The target is the cytotoxic translational repressor of a toxin-antitoxin stability system from Deinococcales.

Target sequence: MSAVRLDLNVPTFQRDLFALEKAERHAVLNTLARLHRLDWETLYRAPGLNWEKVHAQAGPGGETLYTLRVSQKSRLLCTRTGDTLHCISIHPDHDSAYGR

Starting binder sequence: MKKEVIDRKVEVFEKYYKPAGGSALEQVKAIIKALEKALKLLKKMAEEGIEYEVNKEAAENAEFVIEFFKEFEELEKQ

The predicted pose of the binder on its target:
Amino acid sequence: MSAVRLDLNVPTFQRDLFALEKAERHAVLNTLARLHRLDWETLYRAPGLNWEKVHAQAGPGGETLYTLRVSQKSRLLCTRTGDTLHCISIHPDHDSAYGR
Amino acid sequence: MKKEVIDRKVEVFEKYYKPAGGSALEQVKAIIKALEKALKLLKKMAEEGIEYEVNKEAAENAEFVIEFFKEFEELEKQ
């Protein structure tokens, strides 16, 4: 089973995380701790994470983008390279991930 | 949170931030180190009355983010 490795170094993700309200940061942290402990097969099927491909747009390098739920209010824009989950940005559910 | 507060925190954080590769633990340690240095500077500027409201709020935000990353760091050690 392939364990999920997190990449937390992406500047847009850090900026979005720093901008969150206190309660929302707690929710996001709890989800990150959960993701860190998963393998990829479990992540794809996890209740409540809602792993979903972004069909309308690829990343700047042509990479496939995905979203997953990090709280009731927000989704994480991310991509996978090998076993690493790159955390790109955090978006409200009612706004598009491209609105960042 | 106001854009000015976020910008101030990011600006000061980036002065000290040296990204680490490797494990999530190593990454979190690098983030905490830079945030602690940023917090000290933000508090100093607020204490000196330099853009008090912005720097005070940015310092408070940095302190809460440090707390969260330290919680992640502790879980990783277990």
């Amino acid at each position: 089973m392939s364990a999920v490795r997190l990449d937390l170094n992406v500047p847009t993700f850090q900026r979005d995380l720093f901008a969150l309200e206190k309660a929302e940061r707690h929710a996001v942290l709890n989800t990150l701790a959960r993701l860190h402990r998963l393998d990829w097969e479990t992540l794809y099927r996890a209740p409540g994470l809602n792993w979903e491909k972004v069909h309308a747009q690829a990343g700047p390098g042509g990479e496939t983008l995905y979203t997953l739920r990090v709280s009731q209010k927000s989704r994480l824009l991310c991509t996978r390279t090998g076993d690493t989950l790159h955390c790109i940005s955090i978006h409200p559910d009612h706004d598009s991930a491209y609105g960042r | 949170m106001k854009k000015e507060v976020i910008d101030r925190k990011v600006e000061v954080f980036e002065k000290y931030y040296k990204p680490a590769g490797g494990s999530a633990l190593e990454q979190v340690k690098a983030i905490i180190k830079a945030l602690e240095k940023a917090l000290k500077l933000l508090k100093k500027m607020a204490e000196e009355g330099i853009e008090y409201e912005v720097n005070k709020e940015a310092a408070e935000n940095a302190e809460f983010v440090i707390e969260f990353f330290k919680e992640f760091e502790e879980l990783e050690k277990q």

All structures and binding effects described here are computed, and none has been tested by experiment.

## Mutant 1: Val28→Phe

Val28, in binder helix 2, only grazes target Leu8. With Phe in its place, predicted affinity falls, and the starting design remains the current lead. The ring does pack against Leu8, so the added contact leaves the decline unexplained.

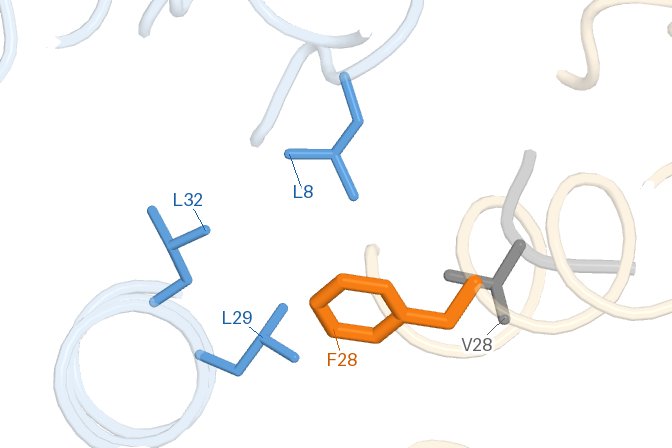
Val28→Phe beside target Leu8, Leu29 and Leu32, with the old side chain gray, the new one orange and target residues blue. The close-ups each come from a single predicted structure, whose polar contacts are dashed; some don't hold up in repeat predictions, and the text doesn't count them.

## Mutant 2: Met1→Trp

The binder's N-terminal Met1 makes marginal contact with target Phe18, Ala19, Glu21 and Arg25. The Trp mutant scores about level with the current lead and is not kept. Trp1 merely brushes target Ala19 and Leu20, suggesting that this terminus offers a large ring little burial.

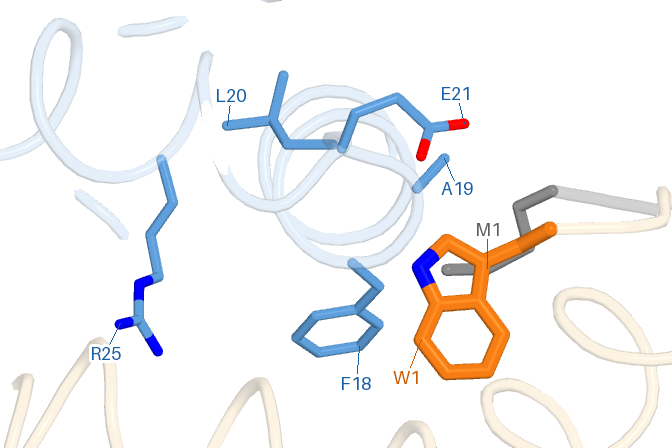
Met1→Trp with target Phe18, Ala19, Leu20, Glu21 and Arg25.

## Mutant 3: Phe64→Asp + Phe69→Leu

In binder helix 3, Phe64 lightly contacts target Lys22 and Arg25, while Phe69 rests against target Leu17. Predicted affinity rises sharply, and this mutant becomes the current lead.

Both new side chains make only slight contact, Asp64 with target Lys22 and Arg25, and Leu69 with target Leu17 and Leu29. Elsewhere, binder Ile6 gains packing with target Phe18, and binder Gln27 packs against target Leu8 and hydrogen-bonds to Asn9, although binder Tyr17 loses its bond to target Gln14. A carboxylate probably suits the basic patch better than a phenyl ring, and Leu may let the helices settle, but neither mutation can be credited alone.

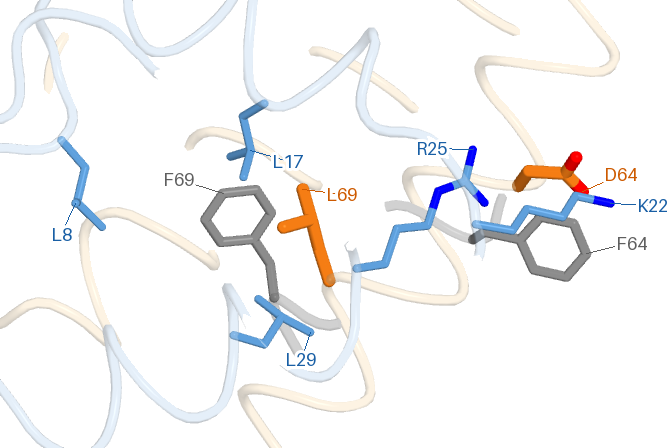
Phe64→Asp + Phe69→Leu with target Leu8, Leu17, Lys22, Arg25 and Leu29.

## Mutant 4: Gln27→Tyr + Leu35→Phe

In binder helix 2, Gln27 hydrogen-bonds to target Asn9 and the backbone of Leu6 and Leu8, while Leu35 lies against target Phe18. The mutant scores far below the current lead and is dropped. No reliable binding pose emerges. Tyr probably cannot reproduce the amide's hydrogen bonds, and Phe may crowd target Phe18, but the effects are not separated.

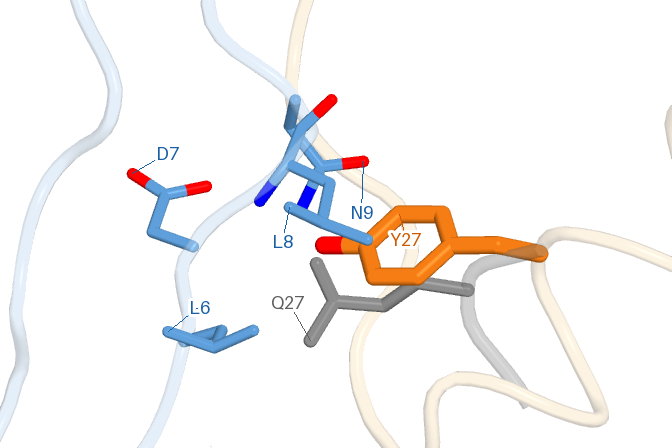
Gln27→Tyr overlaid on the current lead's pose, with target Leu6, Asp7, Leu8 and Asn9.

## Mutant 5: Phe13→Asp

Phe13, in binder helix 1, packs against target Gln14 and Phe18. Predicted affinity falls steeply with Asp, which is rejected. The binder can no longer be placed with confidence, plausibly because a short, charged side chain cannot supply the ring's nonpolar packing.

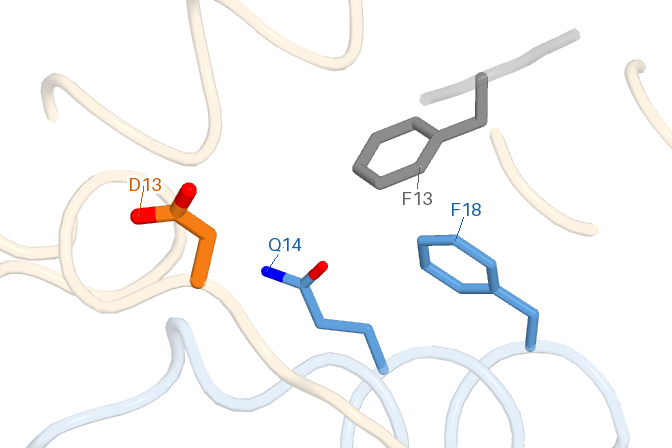
Phe13→Asp overlaid on the current lead's pose, with target Gln14 and Phe18.

## Mutant 6: Ala20→Leu

Ala20, in the loop after binder helix 1, forms a backbone hydrogen bond with target Asn9. The modelled interface deteriorates severely with Leu, and Ala stays. The mutant has no dependable pose. A backbone bond needs no particular side chain, so this contact does not explain the loss.

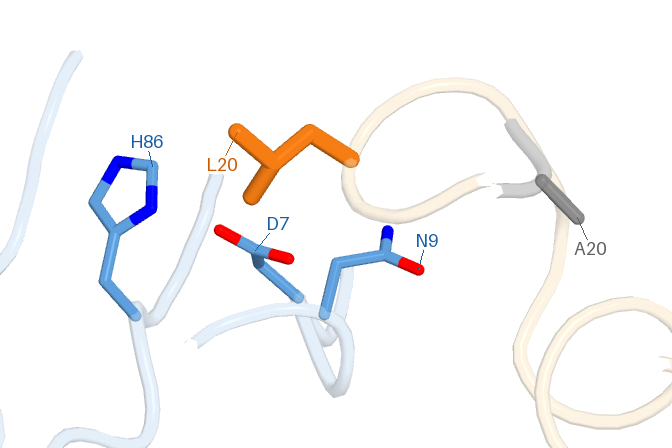
Ala20→Leu overlaid on the current lead's pose, with target Asp7, Asn9 and His86.

## Mutant 7: Phe13→Leu

Here an aliphatic side chain replaces the binder ring that lies against target Gln14 and Phe18. The mutant scores far below the current lead and is discarded. As with Asp, the binding pose is uncertain. Hydrophobicity alone thus seems insufficient, and the site probably needs the ring's size or flat face.

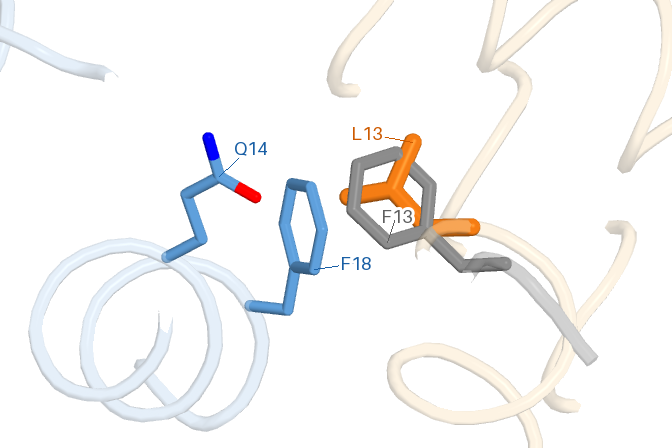
Phe13→Leu with target Gln14 and Phe18.

## Mutant 8: Ala20→Lys

Lys replaces the binder's loop Ala20, which shares a backbone hydrogen bond with target Asn9. Predicted affinity is essentially unchanged, and Ala is retained. The bond persists, and since the long Lys side chain is tolerated, size alone is unlikely to explain the Leu result.

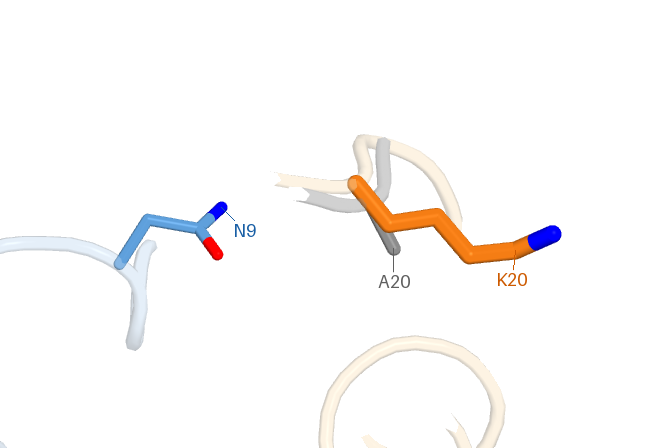
Ala20→Lys with target Asn9.

## Mutant 9: Glu76→Trp

Near the end of binder helix 3, Glu76 packs against and hydrogen-bonds to target His36 and forms a salt bridge with target Arg37. With Trp, the modelled interface deteriorates greatly, and the current lead stands. Trp76 trades these interactions for packing against target Ala33, and binder Glu71 loses its bond to target His26. Other contacts shift too, suggesting that the bulky indole alters how the binder sits.

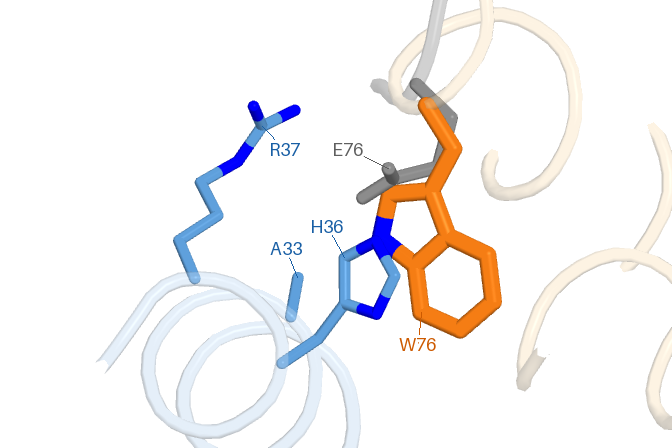
Glu76→Trp with target Ala33, His36 and Arg37.

## Mutant 10: Phe68→Asn

Phe68, in binder helix 3, contacts target Leu17, Arg25 and Leu29. Predicted affinity rises with Asn, making this mutant the current lead.

Asn68 both packs against and hydrogen-bonds to target Arg25. Binder Asp64 and Val65 gain packing with target Lys22 and Arg25, respectively, and binder Tyr17 regains its bond to target Gln14. Binder Gln27, however, loses its packing with target Leu8 and its bond to Asn9. The small amide can accept a hydrogen bond from arginine and may let the helix approach the basic patch more closely.

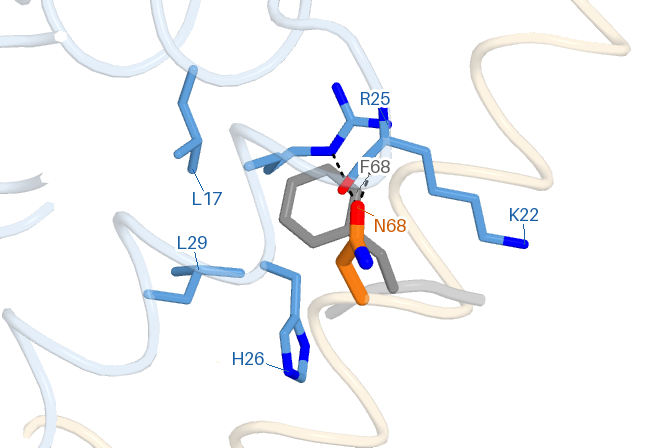
Phe68→Asn with target Leu17, Lys22, Arg25, His26 and Leu29.

## Mutant 11: Glu71→Arg

Glu71, in binder helix 3, hydrogen-bonds to target His26. Reversing its charge leaves predicted affinity about the same, and the mutation is not adopted. Arg71 only skims His26, and binder Tyr17 loses its contacts with target Gln14, so these interactions appear to contribute little.

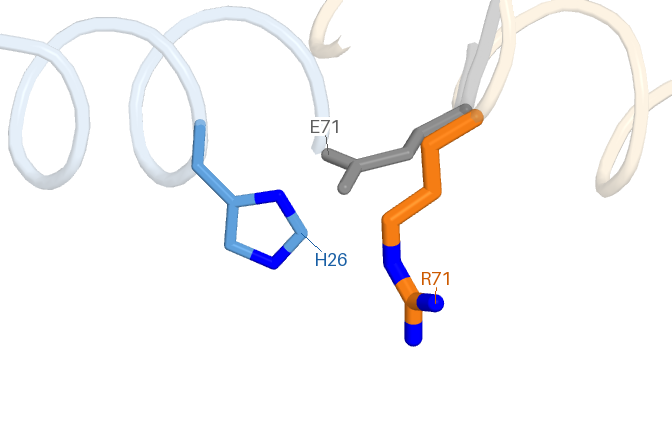
Glu71→Arg with target His26.

## Mutant 12: Glu14→Met

Glu14, in binder helix 1, scarcely reaches target Pro11. The Met mutant scores on a par with the current lead and is set aside. Met14 does pack against the proline, but the contact may be too peripheral to matter.

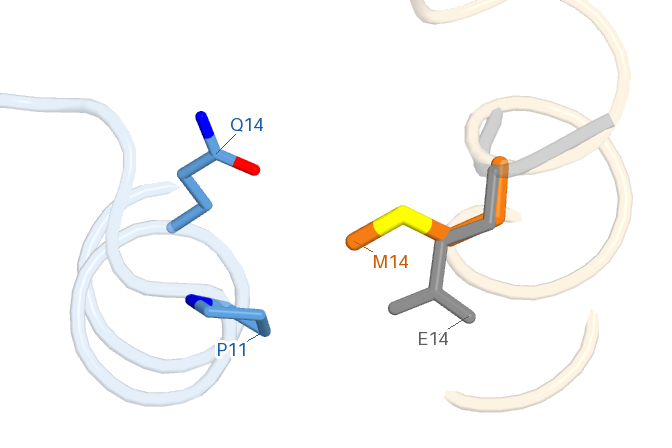
Glu14→Met with target Pro11 and Gln14.

## Mutant 13: Asn61→Ala + Phe72→Thr

In binder helix 3, Asn61 grazes target Arg25, whereas Phe72 covers target Leu29, Leu32 and Ala33. Predicted affinity falls sharply, and neither mutation is kept. No well-defined pose remains. The likelier cause is that the small Thr leaves this hydrophobic patch uncovered, although a contribution from Ala61 cannot be excluded.

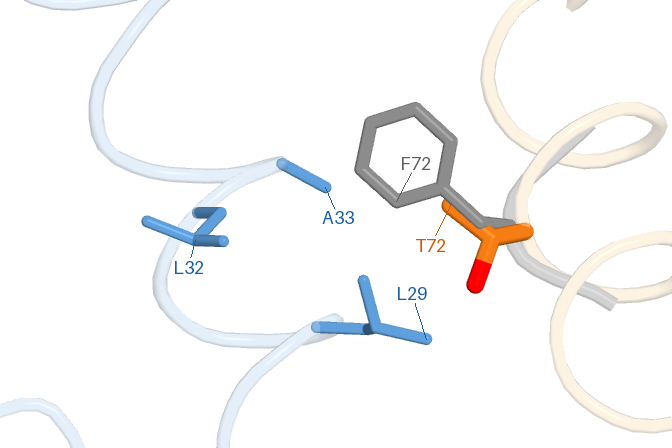
Phe72→Thr overlaid on the current lead's pose, with target Leu29, Leu32 and Ala33.

## Mutant 14: Ala24→Phe + Glu71→Ile

Ala24, in binder helix 2, touches target Leu6, and binder Glu71 hydrogen-bonds to target His26. The mutant scores much like the current lead, which is retained. Phe24 spans target Leu6, Leu8, Leu32, Ala33 and His36, but Ile71 has no stable target contact, and binder Glu67 loses its salt bridge to target Lys22. The gains and losses may cancel.

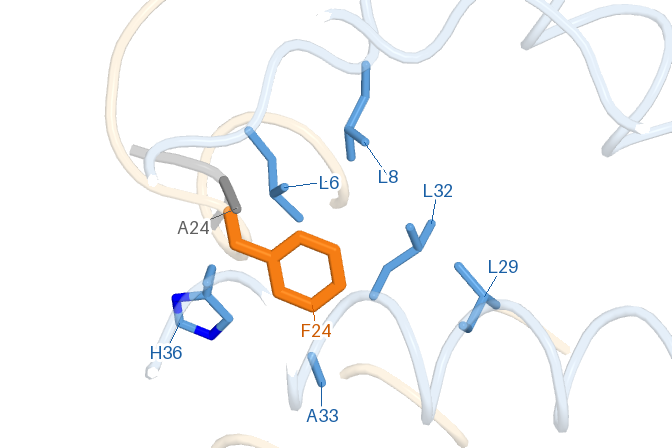
Ala24→Phe with target Leu6, Leu8, Leu29, Leu32, Ala33 and His36.

## Mutant 15: Tyr17→Gln + Ala20→Thr

In the binder loop, Tyr17 hydrogen-bonds to target Asn9 and Gln14, and Ala20 makes its backbone bond with target Asn9. Predicted affinity holds steady, and the pair is not carried forward. Gln17 makes only faint contact with those two residues, while Thr20 preserves the backbone bond. The Tyr bonds seem dispensable, unless Thr compensates for them.

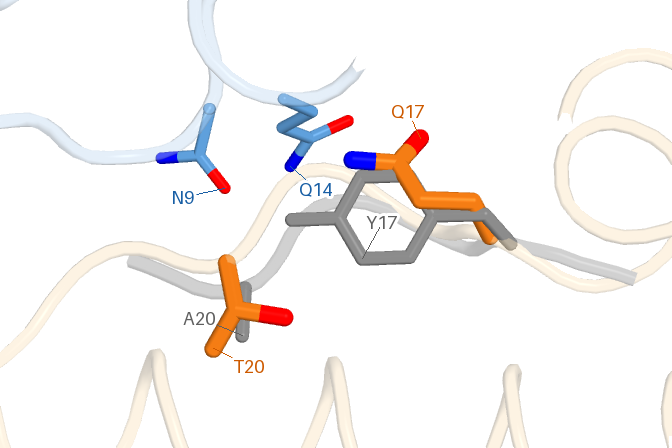
Tyr17→Gln + Ala20→Thr with target Asn9 and Gln14.

## Mutant 16: Val65→Tyr + Glu76→Ser

In binder helix 3, Val65 sits against target Phe18 and Arg25, and Glu76 engages target His36 and Arg37. The modelled interface deteriorates, so both mutations are dropped. Tyr65 additionally reaches target Leu17, while Ser76 keeps only the hydrogen bond to target His36. Binder Ile6, Phe13 and Ile31 lose packing with target Arg15, Gln14 and Phe18, respectively. Crowding by Tyr, the reduced contact of Ser, or both could be responsible.

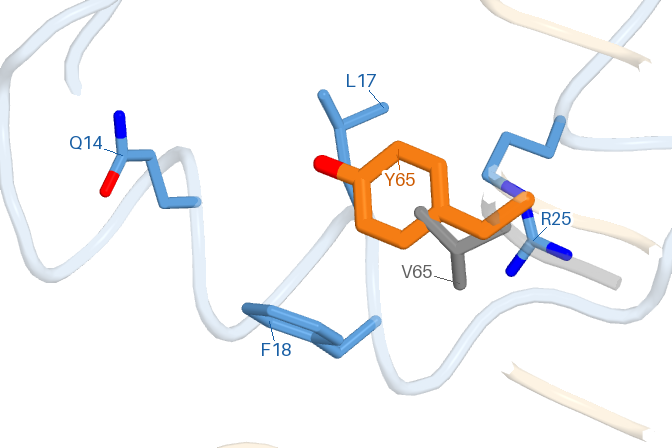
Val65→Tyr with target Gln14, Leu17, Phe18 and Arg25.

## Mutant 17: Glu76→Leu

This mutation removes the binder carboxylate that hydrogen-bonds to target His36 and pairs with target Arg37. The mutant scores above the current lead and replaces it.

Leu76 retains packing against target His36, while binder Gln27, Phe72 and Leu75 gain packing with target Asn9, Leu8 and Ala33, respectively. The salt bridge is apparently unnecessary, so its loss alone is unlikely to explain the Trp and Ser mutants. A medium-sized nonpolar side chain may fit where Trp is too bulky and Ser offers little surface.

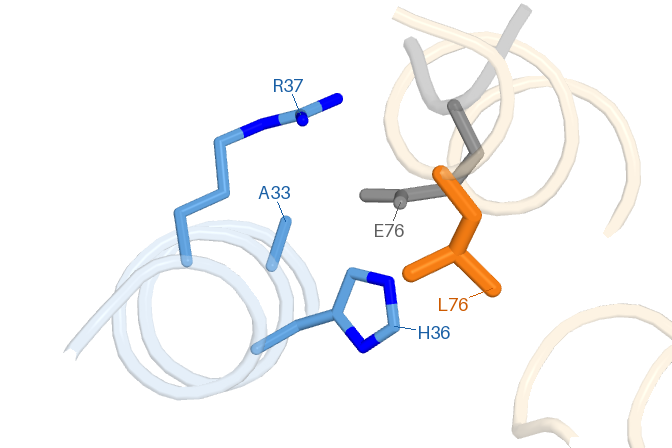
Glu76→Leu with target Ala33, His36 and Arg37.

## Mutant 18: Leu35→Val + Asp64→Gly

Binder Leu35 contacts target Phe18, and binder Asp64 now forms a salt bridge with target Lys22. Predicted affinity shows no clear change, and the current lead stays. Val35 still reaches target Phe18, while Gly64 loses the bridge. This hints that any earlier benefit at position 64 owes more to removing Phe than to adding charge.

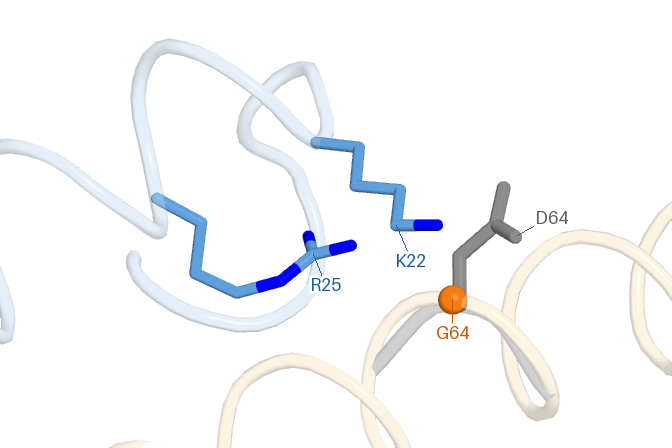
Asp64→Gly with target Lys22 and Arg25.

## Mutant 19: Val10→Gln

Val10, in binder helix 1, leans on target Arg15. The Gln mutant scores about equal to the current lead and is not adopted. Gln10 keeps that packing, probably through its methylene groups. Around target Phe18, binder Asn61 gains a hydrogen bond to the backbone, while binder Lys9 loses one and Ile6 loses packing.

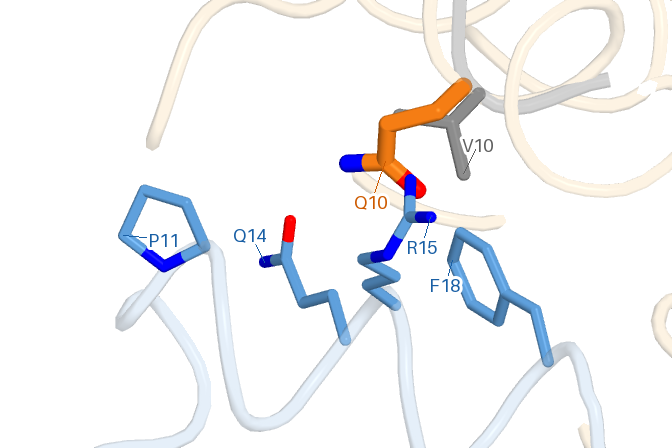
Val10→Gln with target Pro11, Gln14, Arg15 and Phe18.

## What the predictions favor

The best design is mutant 17, which carries Phe64→Asp + Phe68→Asn + Phe69→Leu + Glu76→Leu. Its predicted affinity is far above that of the starting binder, and its interface is modelled with confidence.

Final binder sequence: MKKEVIDRKVEVFEKYYKPAGGSALEQVKAIIKALEKALKLLKKMAEEGIEYEVNKEAAENAEDVIENLKEFEELLKQ

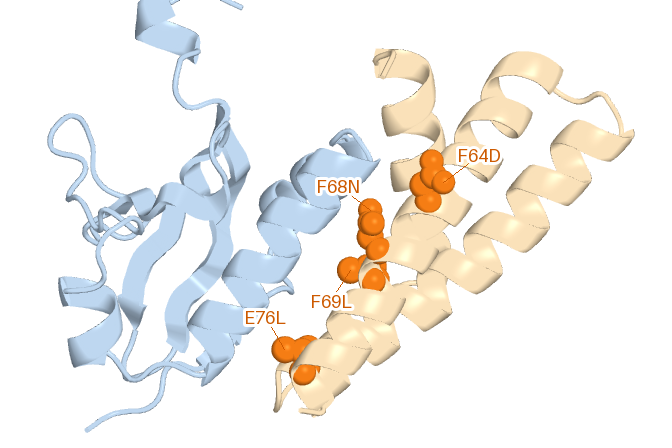
The final complex, with the target pale blue, the binder pale orange and side chains that differ from the start as orange spheres.

The predictions favor an aromatic ring at binder position 13, against target Gln14 and Phe18. Paired mutations also point to Phe72 on the hydrophobic patch around target Leu29, Leu32 and Ala33, and to Gln27 for hydrogen bonds to the target backbone at Leu6 and Leu8. Facing target Lys22 and Arg25, small or polar side chains are preferred to Phe: Asn at 68 and, less certainly, Asp at 64, introduced together with Leu69. At position 76, Leu against target His36 is the best residue tried.

The models argue against shrinking Phe13 and against Leu at 20, Phe at 28 or Trp at 76. They probably also disfavor shrinking Phe72 or placing Tyr at 27 or 65. Binder positions 1, 10, 14, 17, 24 and 71 tolerate the mutations tried without predicted gain, even where contact increases.